Designing a minibinder against Methanocaldococcus ferredoxin

The target is ferredoxin from Methanocaldococcus: MSEDLPIIGKDALGRVIKDWSKKPWWGIDRKKIEWYPKINYDKCIGCGLCFITCANRVVFDWDKEKKKPVVARPYNCVVACTTCKKLCPVDALEFPDKEYMQKIIKENKLLAKAKEILKNHNLI

The starting binder is: SDDDIEVEFEYPDDDGTLVVVARLNGKEISLKALKVLIQEMFKDDDFDADAEVKFDAGSNKVEVESDEIYDPDQVKNVLETVLMLMLAEED

Modelled complex:
């Protein structure tokens, strides 16, 4: 399925950029899920670790003038992924909290979706 | 509930297999249902749909093992979400 995602370019490291906003997540339009890093530029030291590590989704670009990352493709972020935050040496990356994910689950009726999947497998 | 689920990470060992562990504090779960929901959620992000899912009732541990997933946070979120869904269904 991701093999059919449109390629929208290559980044400065030669990594292929696909538009993940075109693929739903559990039937939910990814643009309706605001799960992506926000950079606190007062803390950011410009080490580039987040830009380098996000190699498959390529959420970040690099701003050569400011020598800092930019969140260029927020909806390419894997829902609930926080890898870049864990790697950041100064904890400059912020994500939504657990309560936000519970809201997404409730508002999009993911429990009903899960029950439907299980019924289709004859498990309930 | 959140009180009944604890998730820990075990980073890949020498063979590169990622293991993510959740402890279920006395809850009973269907391994078949757990596997199905994890695999369906993995498909939407092109993660390893054939990841091994194991449950050890003696330790109350759920393990998700994959040689294609390199980041435990990606697996952790899926596992936590699926477990919340399965436990809410019992209520």
């Amino acid at each position: 399925m991701s093999e059919d995602l449109p390629i929208i370019g290559k980044d400065a490291l030669g990594r292929v950029i696909k538009d993940w906003s075109k693929k739903p997540w559990w039937g939910i339009d990814r643009k309706k899920i605001e799960w992506y890093p926000k950079i606190n530029y007062d803390k950011c030291i410009g080490c580039g670790l987040c830009f380098i590590t996000c190699a498959n989704r390529v959420v970040f670009d690099w701003d050569k003038e400011k020598k800092k990352p930019v969140v260029a493709r927020p909806y390419n972020c894997v829902v609930a992924c926080t890898t870049c935050k864990k790697l950041c040496p100064v904890d400059a990356l912020e994500f939504p909290d657990k309560e936000y994910m519970q809201k997404i689950i409730k508002e999009n009726k993911l429990l009903a979706k899960a029950k439907e999947i299980l019924k289709n497998h004859n498990l309930i | 509930s959140d009180d009944d689920i604890e998730v820990e990470f075990e980073y890949p060992d020498d063979d590169g297999t990622l293991v993510v562990v959740a402890r279920l504090n006395g809850k009973e779960i269907s391994l078949k249902a757990l596997k199905v929901l994890i695999q369906e959620m993995f498909k939407d992000d092109d993660f390893d749909a054939d990841a091994e899912v194991k449950f050890d009732a003696g330790s109350n541990k759920v393990e998700v093992e994959s040689d294609e997933i390199y980041d435990p946070d990606q697996v952790k979120n899926v596992l936590e979400t699926v477990l919340m869904l399965m436990l809410a269904e019992e209520d």

Every structure here, and every verdict on whether a swap helps, harms or preserves binding, is computed rather than measured.

1. The binder's loop residue Phe47 rests on the target's Val78, and Thr81, in the binder's second helix, grazes the target's Ile105. Would F47D/T81L be a stronger or a weaker candidate than the start, our first reference? Much weaker, the prediction suggests. No reliable bound arrangement emerges. A charge beside greasy valine may be costly, but either swap could be responsible.

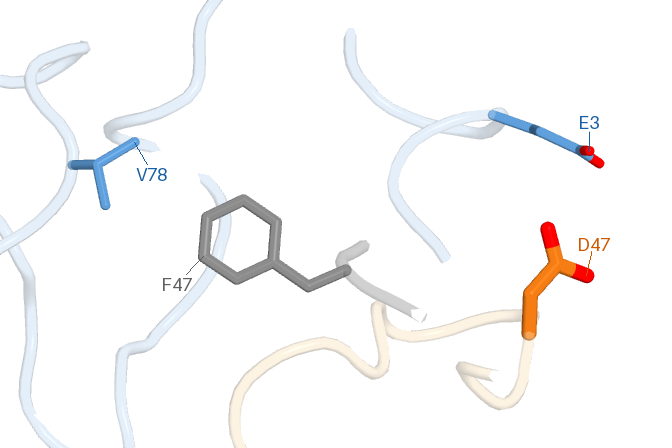
F47D laid onto the reference pose near the target's Glu3 and Val78, with the old side chain gray, the new one orange and target residues blue. Each close-up shows one of several predicted models, with close polar atoms joined by dashes; the text follows the consensus of the predictions, so the two can differ.

2. In the binder's first helix, Asp44 lies against the target's Trp25 and Trp26 and hydrogen-bonds to the Trp26 backbone, while Asp45 forms salt bridges with the target's Arg30 and Arg57. What should we expect of D44I/D45E? Likely improved binding, by prediction, and this becomes the reference. Ile44 keeps both tryptophans but loses that hydrogen bond. Glu45 keeps both bridges, touches the target's Val78 and adds hydrogen bonds to Trp25 and the Val79 backbone. Glutamate's extra reach plausibly helps, though neither swap is tested alone.

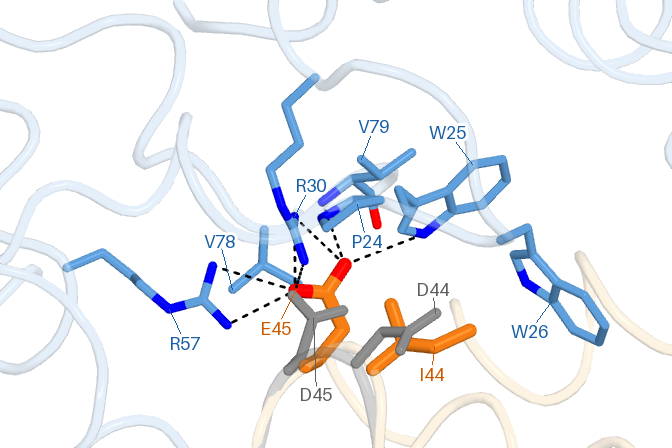
D44I/D45E with the target's Trp25, Trp26, Arg30, Arg57, Val78 and Val79.

3. Say we engineer F47I/E89D into the binder's loops, where Phe47 meets the target's Val78 and Glu89 has no lasting partner. Gain, loss, or no real change? No real change is predicted. Ile47 lets go of the target and Asp89 only brushes its Leu111, so the phenylalanine contact appears dispensable.

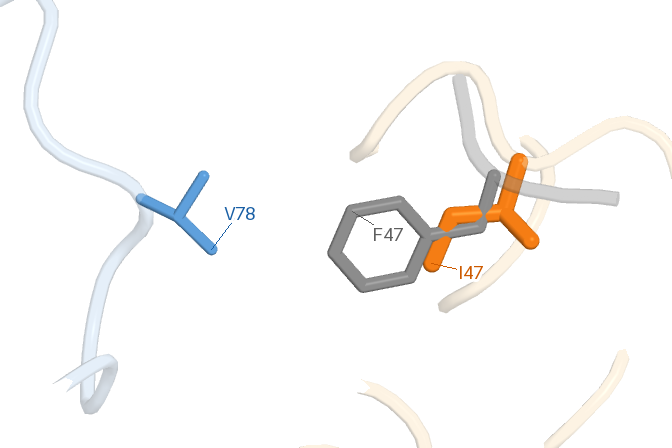
F47I beside the target's Val78.

4. Ala33, in the binder's first helix, touches the target's Leu118. Would A33Q make a stronger or a weaker candidate? Neither; the two are modelled as equivalent. Glutamine keeps Leu118 and reaches the target's Leu123, hydrogen-bonding to its backbone. Such a bond near the chain's end may merely replace one to water.

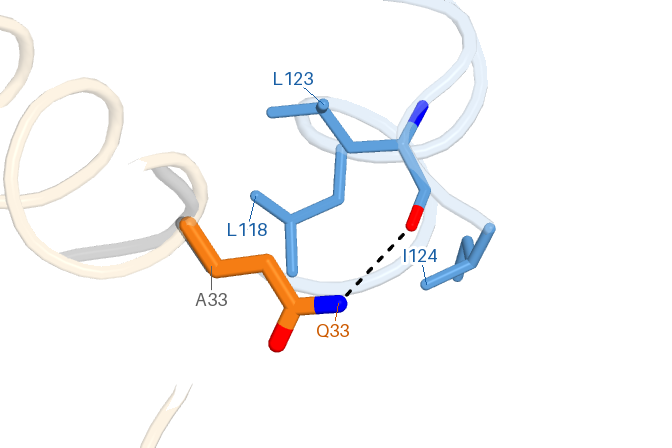
A33Q with the target's Leu118, Leu123 and Ile124.

5. The binder's loop residue Asp46 hydrogen-bonds to the target's Ser2 and leans on Trp20. How should D46S compare with the reference? Its computed binding is comparable. Serine still touches Trp20 and hydrogen-bonds to the target's Ser2 and Lys23, suggesting that a small polar group serves without a charge.

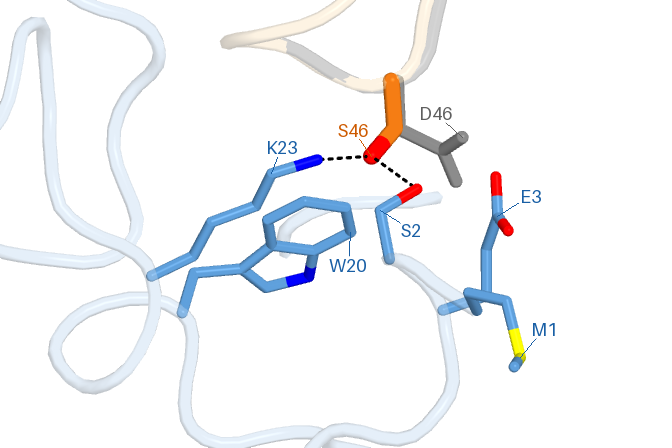
D46S with the target's Ser2, Trp20 and Lys23.

6. Suppose we make D46M/F47N, replacing both the binder's link to the target's Ser2 and its ring on Val78. Gain, loss, or little difference? A predicted loss. Met46 gives up Ser2 and scarcely reaches the target's Trp20, while Asn47 turns to Trp20 and Lys23. The missing hydrogen bonds at 46 may matter, but the swaps cannot be separated.

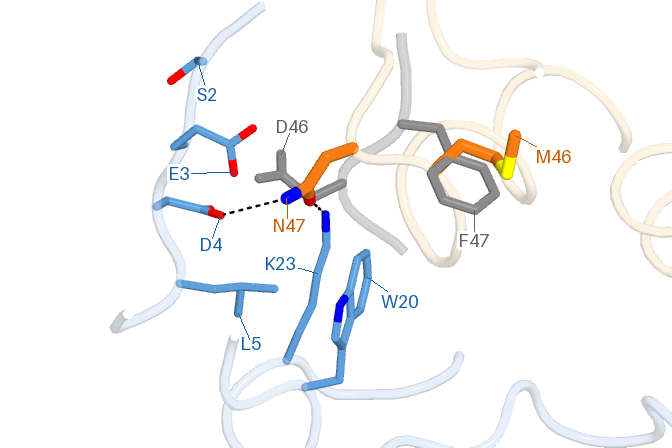
D46M/F47N near the target's Ser2, Trp20 and Lys23, with the old binder laid onto the new pose.

7. In the binder's first helix, Leu37 sits against the target's Ala114 and Leu118, and Glu45 bridges Arg30 and Arg57. Is L37R/E45M a stronger or a weaker candidate? Far weaker in the model, which finds no dependable pose. Putting a charge on a nonpolar patch and taking the arginines' partner away could each be damaging.

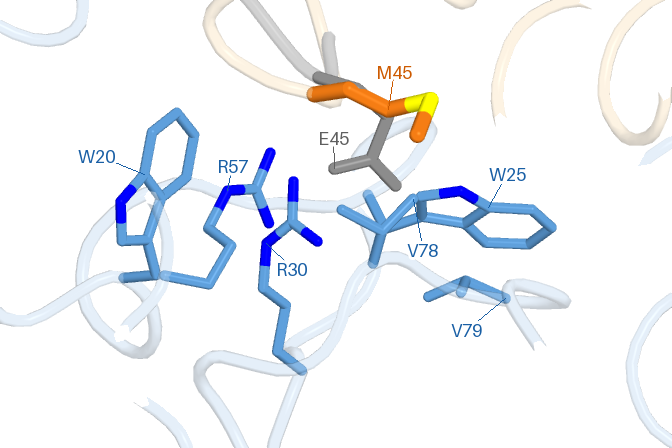
E45M laid onto the reference pose among the target's Trp25, Arg30, Arg57 and Val78.

8. What is the outlook for L37Y/E45I, at those same binder positions facing the target's nonpolar helix and arginine pair? Binding is predicted to be severely impaired, again without a trustworthy pose. Tyrosine may be too bulky, and isoleucine cannot form salt bridges. Losing the acid is a shared suspect, but both candidates also lose Leu37.

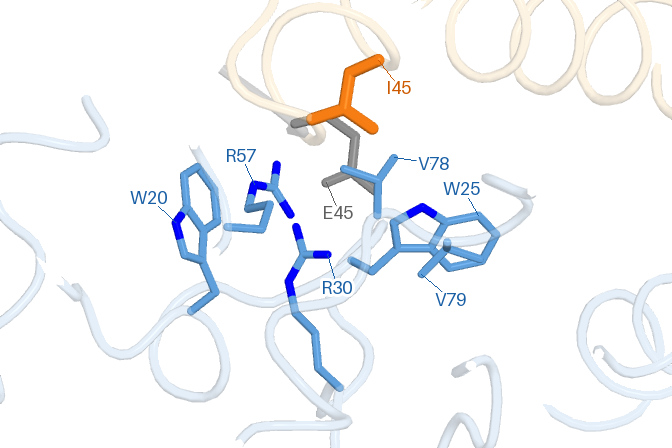
E45I laid onto the reference pose among the target's Trp25, Arg30, Arg57 and Val78.

9. Say we put A33E into the binder, where alanine meets the target's Leu118. Does binding rise, fall or hold? It is expected to hold. Glutamate touches the target's Leu118 and Leu123, much as glutamine does, so this position probably has room to spare.

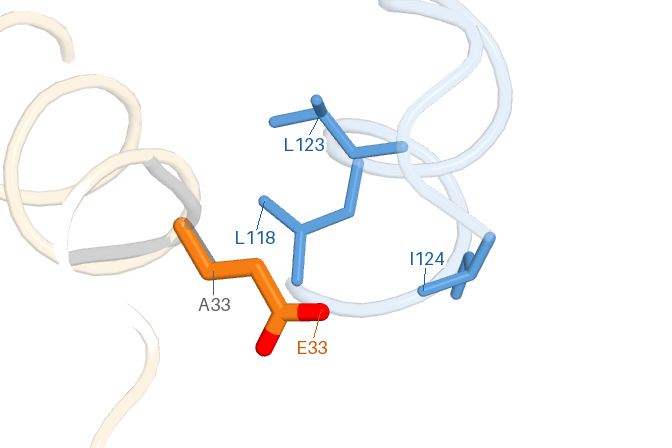
A33E with the target's Leu118, Leu123 and Ile124.

10. Asn77, in the binder's second helix, touches the target's Ala80 and hydrogen-bonds to its backbone. Would N77S be stronger or weaker? Neither, as far as the prediction shows. Serine keeps the touch without the hydrogen bond, which therefore seems to contribute little.

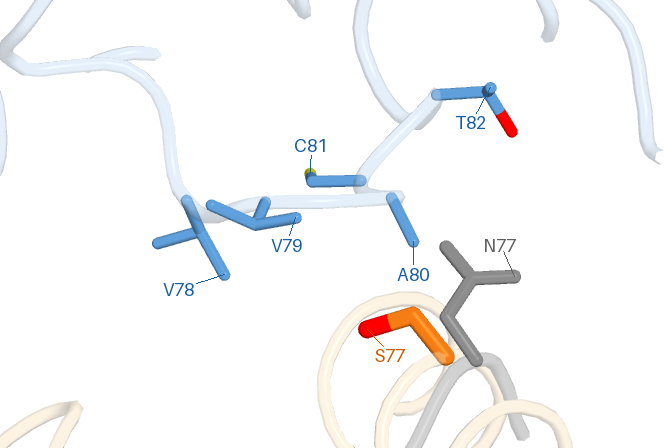
N77S beside the target's Ala80 and its neighbors.

11. In that same binder helix, Asp73 forms a salt bridge with the target's Lys86. How should D73E fare? Likely on a par with the reference, by computation. Glutamate keeps the bridge, hydrogen-bonds to the target's Thr82 and touches Thr83. The contacts do not explain why these additions bring no benefit.

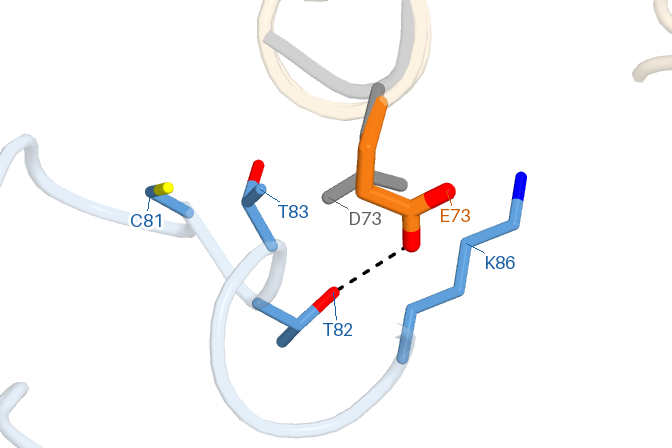
D73E with the target's Thr82, Thr83 and Lys86.

12. Suppose we introduce M84W into the binder's second helix, where methionine lies against the target's Gln102 and Ile105. Gain, loss, or no real change? The model shows no real change. Tryptophan retains only Ile105, so its larger surface apparently finds nothing more to cover.

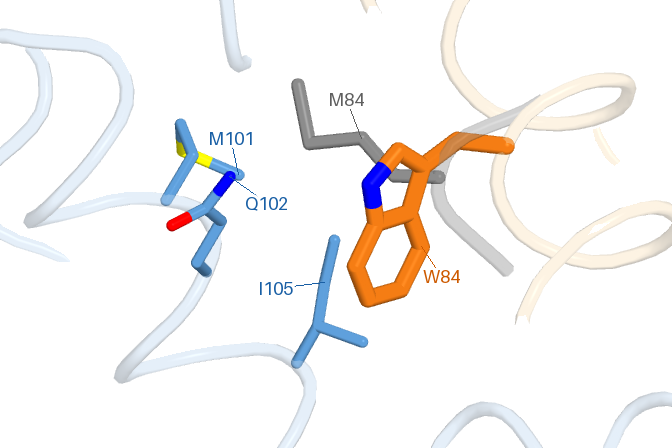
M84W with the target's Met101, Gln102 and Ile105.

13. The binder's Ile44 rests on the target's Trp25 and Trp26, and its backbone hydrogen-bonds to Arg30. Would I44Q be a stronger or a weaker candidate? Stronger, according to the prediction, and it is carried forward as the reference. Glutamine keeps those contacts and restores the hydrogen bond to the Trp26 backbone, while the binder's Asp73 loses its salt bridge. The likely advantage is a side chain that can lie along the rings and also offer a neutral polar tip.

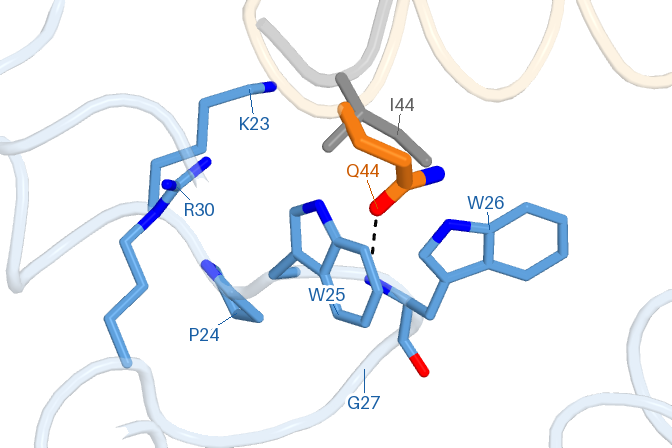
I44Q with the target's Trp25, Trp26 and Arg30.

14. The binder's Met41 and Gln44, both in the first helix, each touch the target's Trp25 and Trp26. What should we expect from M41I/Q44E? A steep drop in predicted binding. Glu44 retains glutamine's contacts, but Ile41 loses Trp25, and the binder's Leu85 leaves Trp26. Shorter, branched isoleucine may fit the rings poorly, or the new charge may be costly to bury; this pair cannot tell us which.

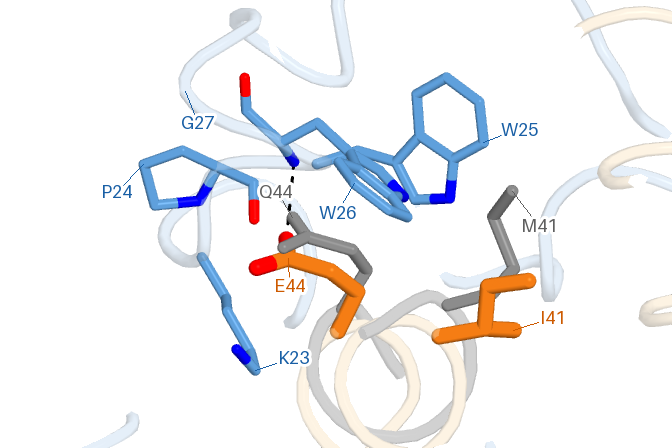
M41I/Q44E with the target's Trp25 and Trp26.

15. Say we make Q44L/E45D, where the binder's Gln44 holds the target's tryptophans and Glu45 its arginines. Gain, loss, or neither? A large computed loss, with a shifted pose. Leu44 keeps only Trp26, and Asp45 trades both salt bridges for contacts with the target's Trp25, Trp26 and Gly27. Aspartate does make those bridges in the starting binder, so the combination may be at fault more than its length alone.

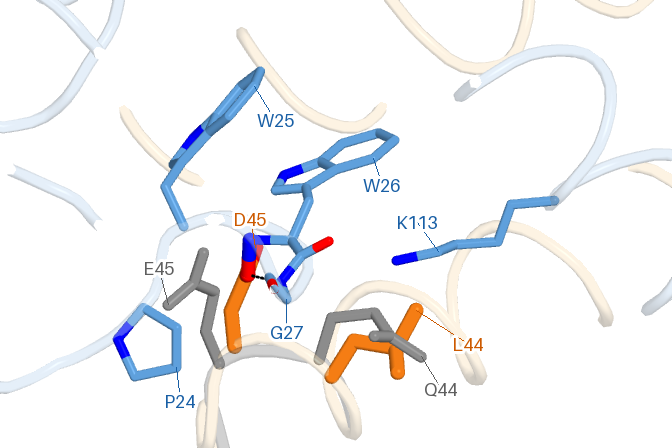
Q44L/E45D near the target's Trp25, Trp26 and Gly27, with the old binder laid onto the new pose.

16. Leu85, in the binder's second helix, nestles among the target's Trp26, Leu110, Leu111 and Ala114. Is L85W stronger or weaker? Weaker, the model suggests. Tryptophan gains the target's Ile105 but loses Ala114, and the binder's neighboring Met84 loses the target's Lys98 and Met101. The big ring probably disturbs the local fit.

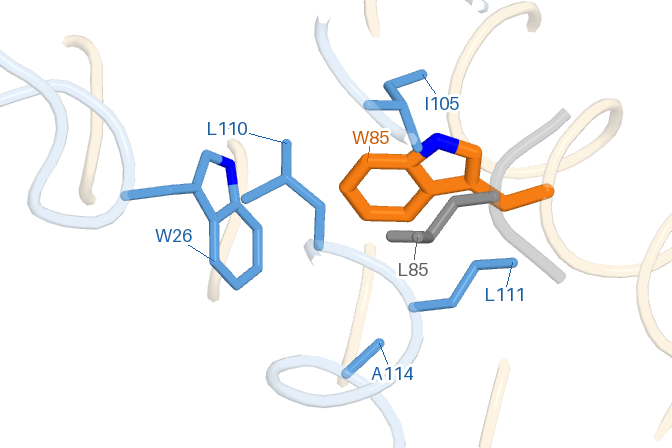
L85W with the target's Trp26, Ile105, Leu110, Leu111 and Ala114.

17. The binder's Asp73 now hydrogen-bonds to the target's Thr82, and Leu85 occupies that nonpolar cluster around Trp26. How should D73H/L85I compare? Binding is predicted to improve, giving a new reference. His73 lies against the target's Lys86, Ile85 meets Trp26, Ile105 and Leu110, and the binder's Thr81 gains the target's Trp25. A compact branched side chain may seat the helix better, though histidine could equally deserve the credit.

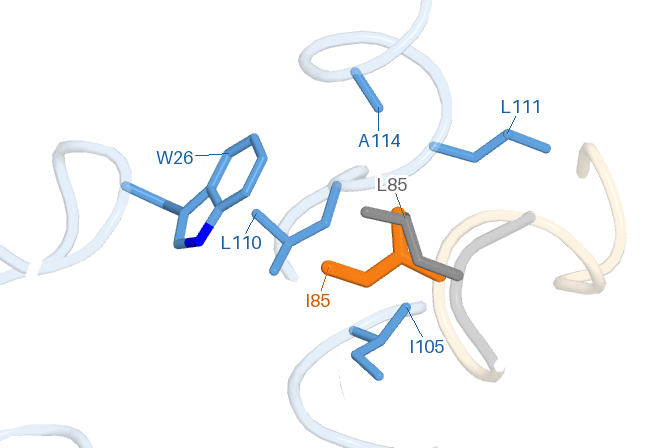
L85I with the target's Trp26, Ile105, Leu110, Leu111 and Ala114.

18. Suppose we engineer A33Q/D46P, where the binder's Ala33 touches the target's Leu118 and Asp46 hydrogen-bonds to Ser2 and forms a salt bridge with Lys23. Gain, loss, or no real change? A heavy predicted loss. Gln33 again bonds to the target's Leu123 backbone. Pro46 touches the target's Trp20 and Arg57 but makes no polar links, and the binder's Gln44 loses the target's Trp25. Since A33Q alone is neutral in an earlier reference, proline is the likelier cause, perhaps also by constraining the loop.

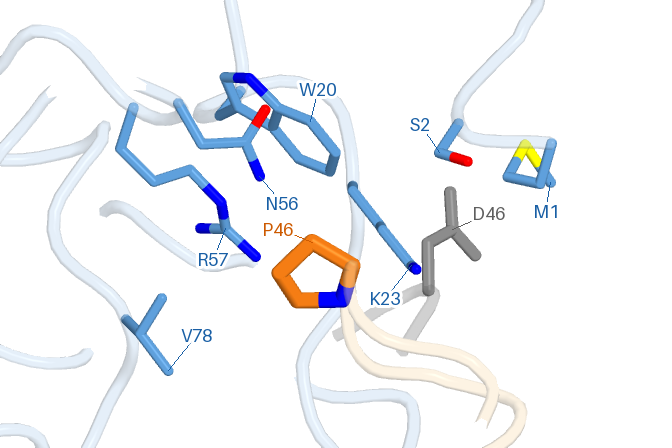
D46P with the target's Ser2, Trp20, Lys23 and Arg57.

The best design is candidate 17, which carries D44Q/D45E/D73H/L85I and is predicted to bind far better than the start, with a confidently modelled interface: SDDDIEVEFEYPDDDGTLVVVARLNGKEISLKALKVLIQEMFKQEDFDADAEVKFDAGSNKVEVESDEIYDPHQVKNVLETVLMIMLAEED

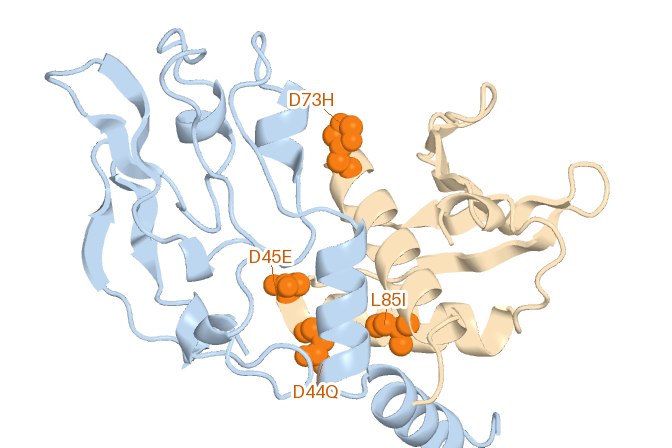
The final complex, with the target pale blue, the binder pale orange and side chains that differ from the start as orange spheres.

What, then, does this target want? The predictions favor an interface centered on its Trp25 and Trp26 and its Arg30 and Arg57. On the binder, that means glutamine at 44 to cover the rings and bond to the backbone, and glutamate at 45 to engage both arginines. They also support keeping Met41 on the tryptophans and Leu37 on the target's Ala114 and Leu118, though these are only ever changed alongside other residues. Binder position 46 suits a small hydrogen-bonding side chain, aspartate or serine, and 85 a medium aliphatic one, with isoleucine favored in company with His73.

Binder positions 33, 77 and 84 tolerate the swaps tried, and extra contacts alone promise little. The predictions argue against tryptophan at 85 and against the combinations that remove the acid at 45, put methionine or proline at 46, or pull residues 41 and 44 away from the target's Trp25.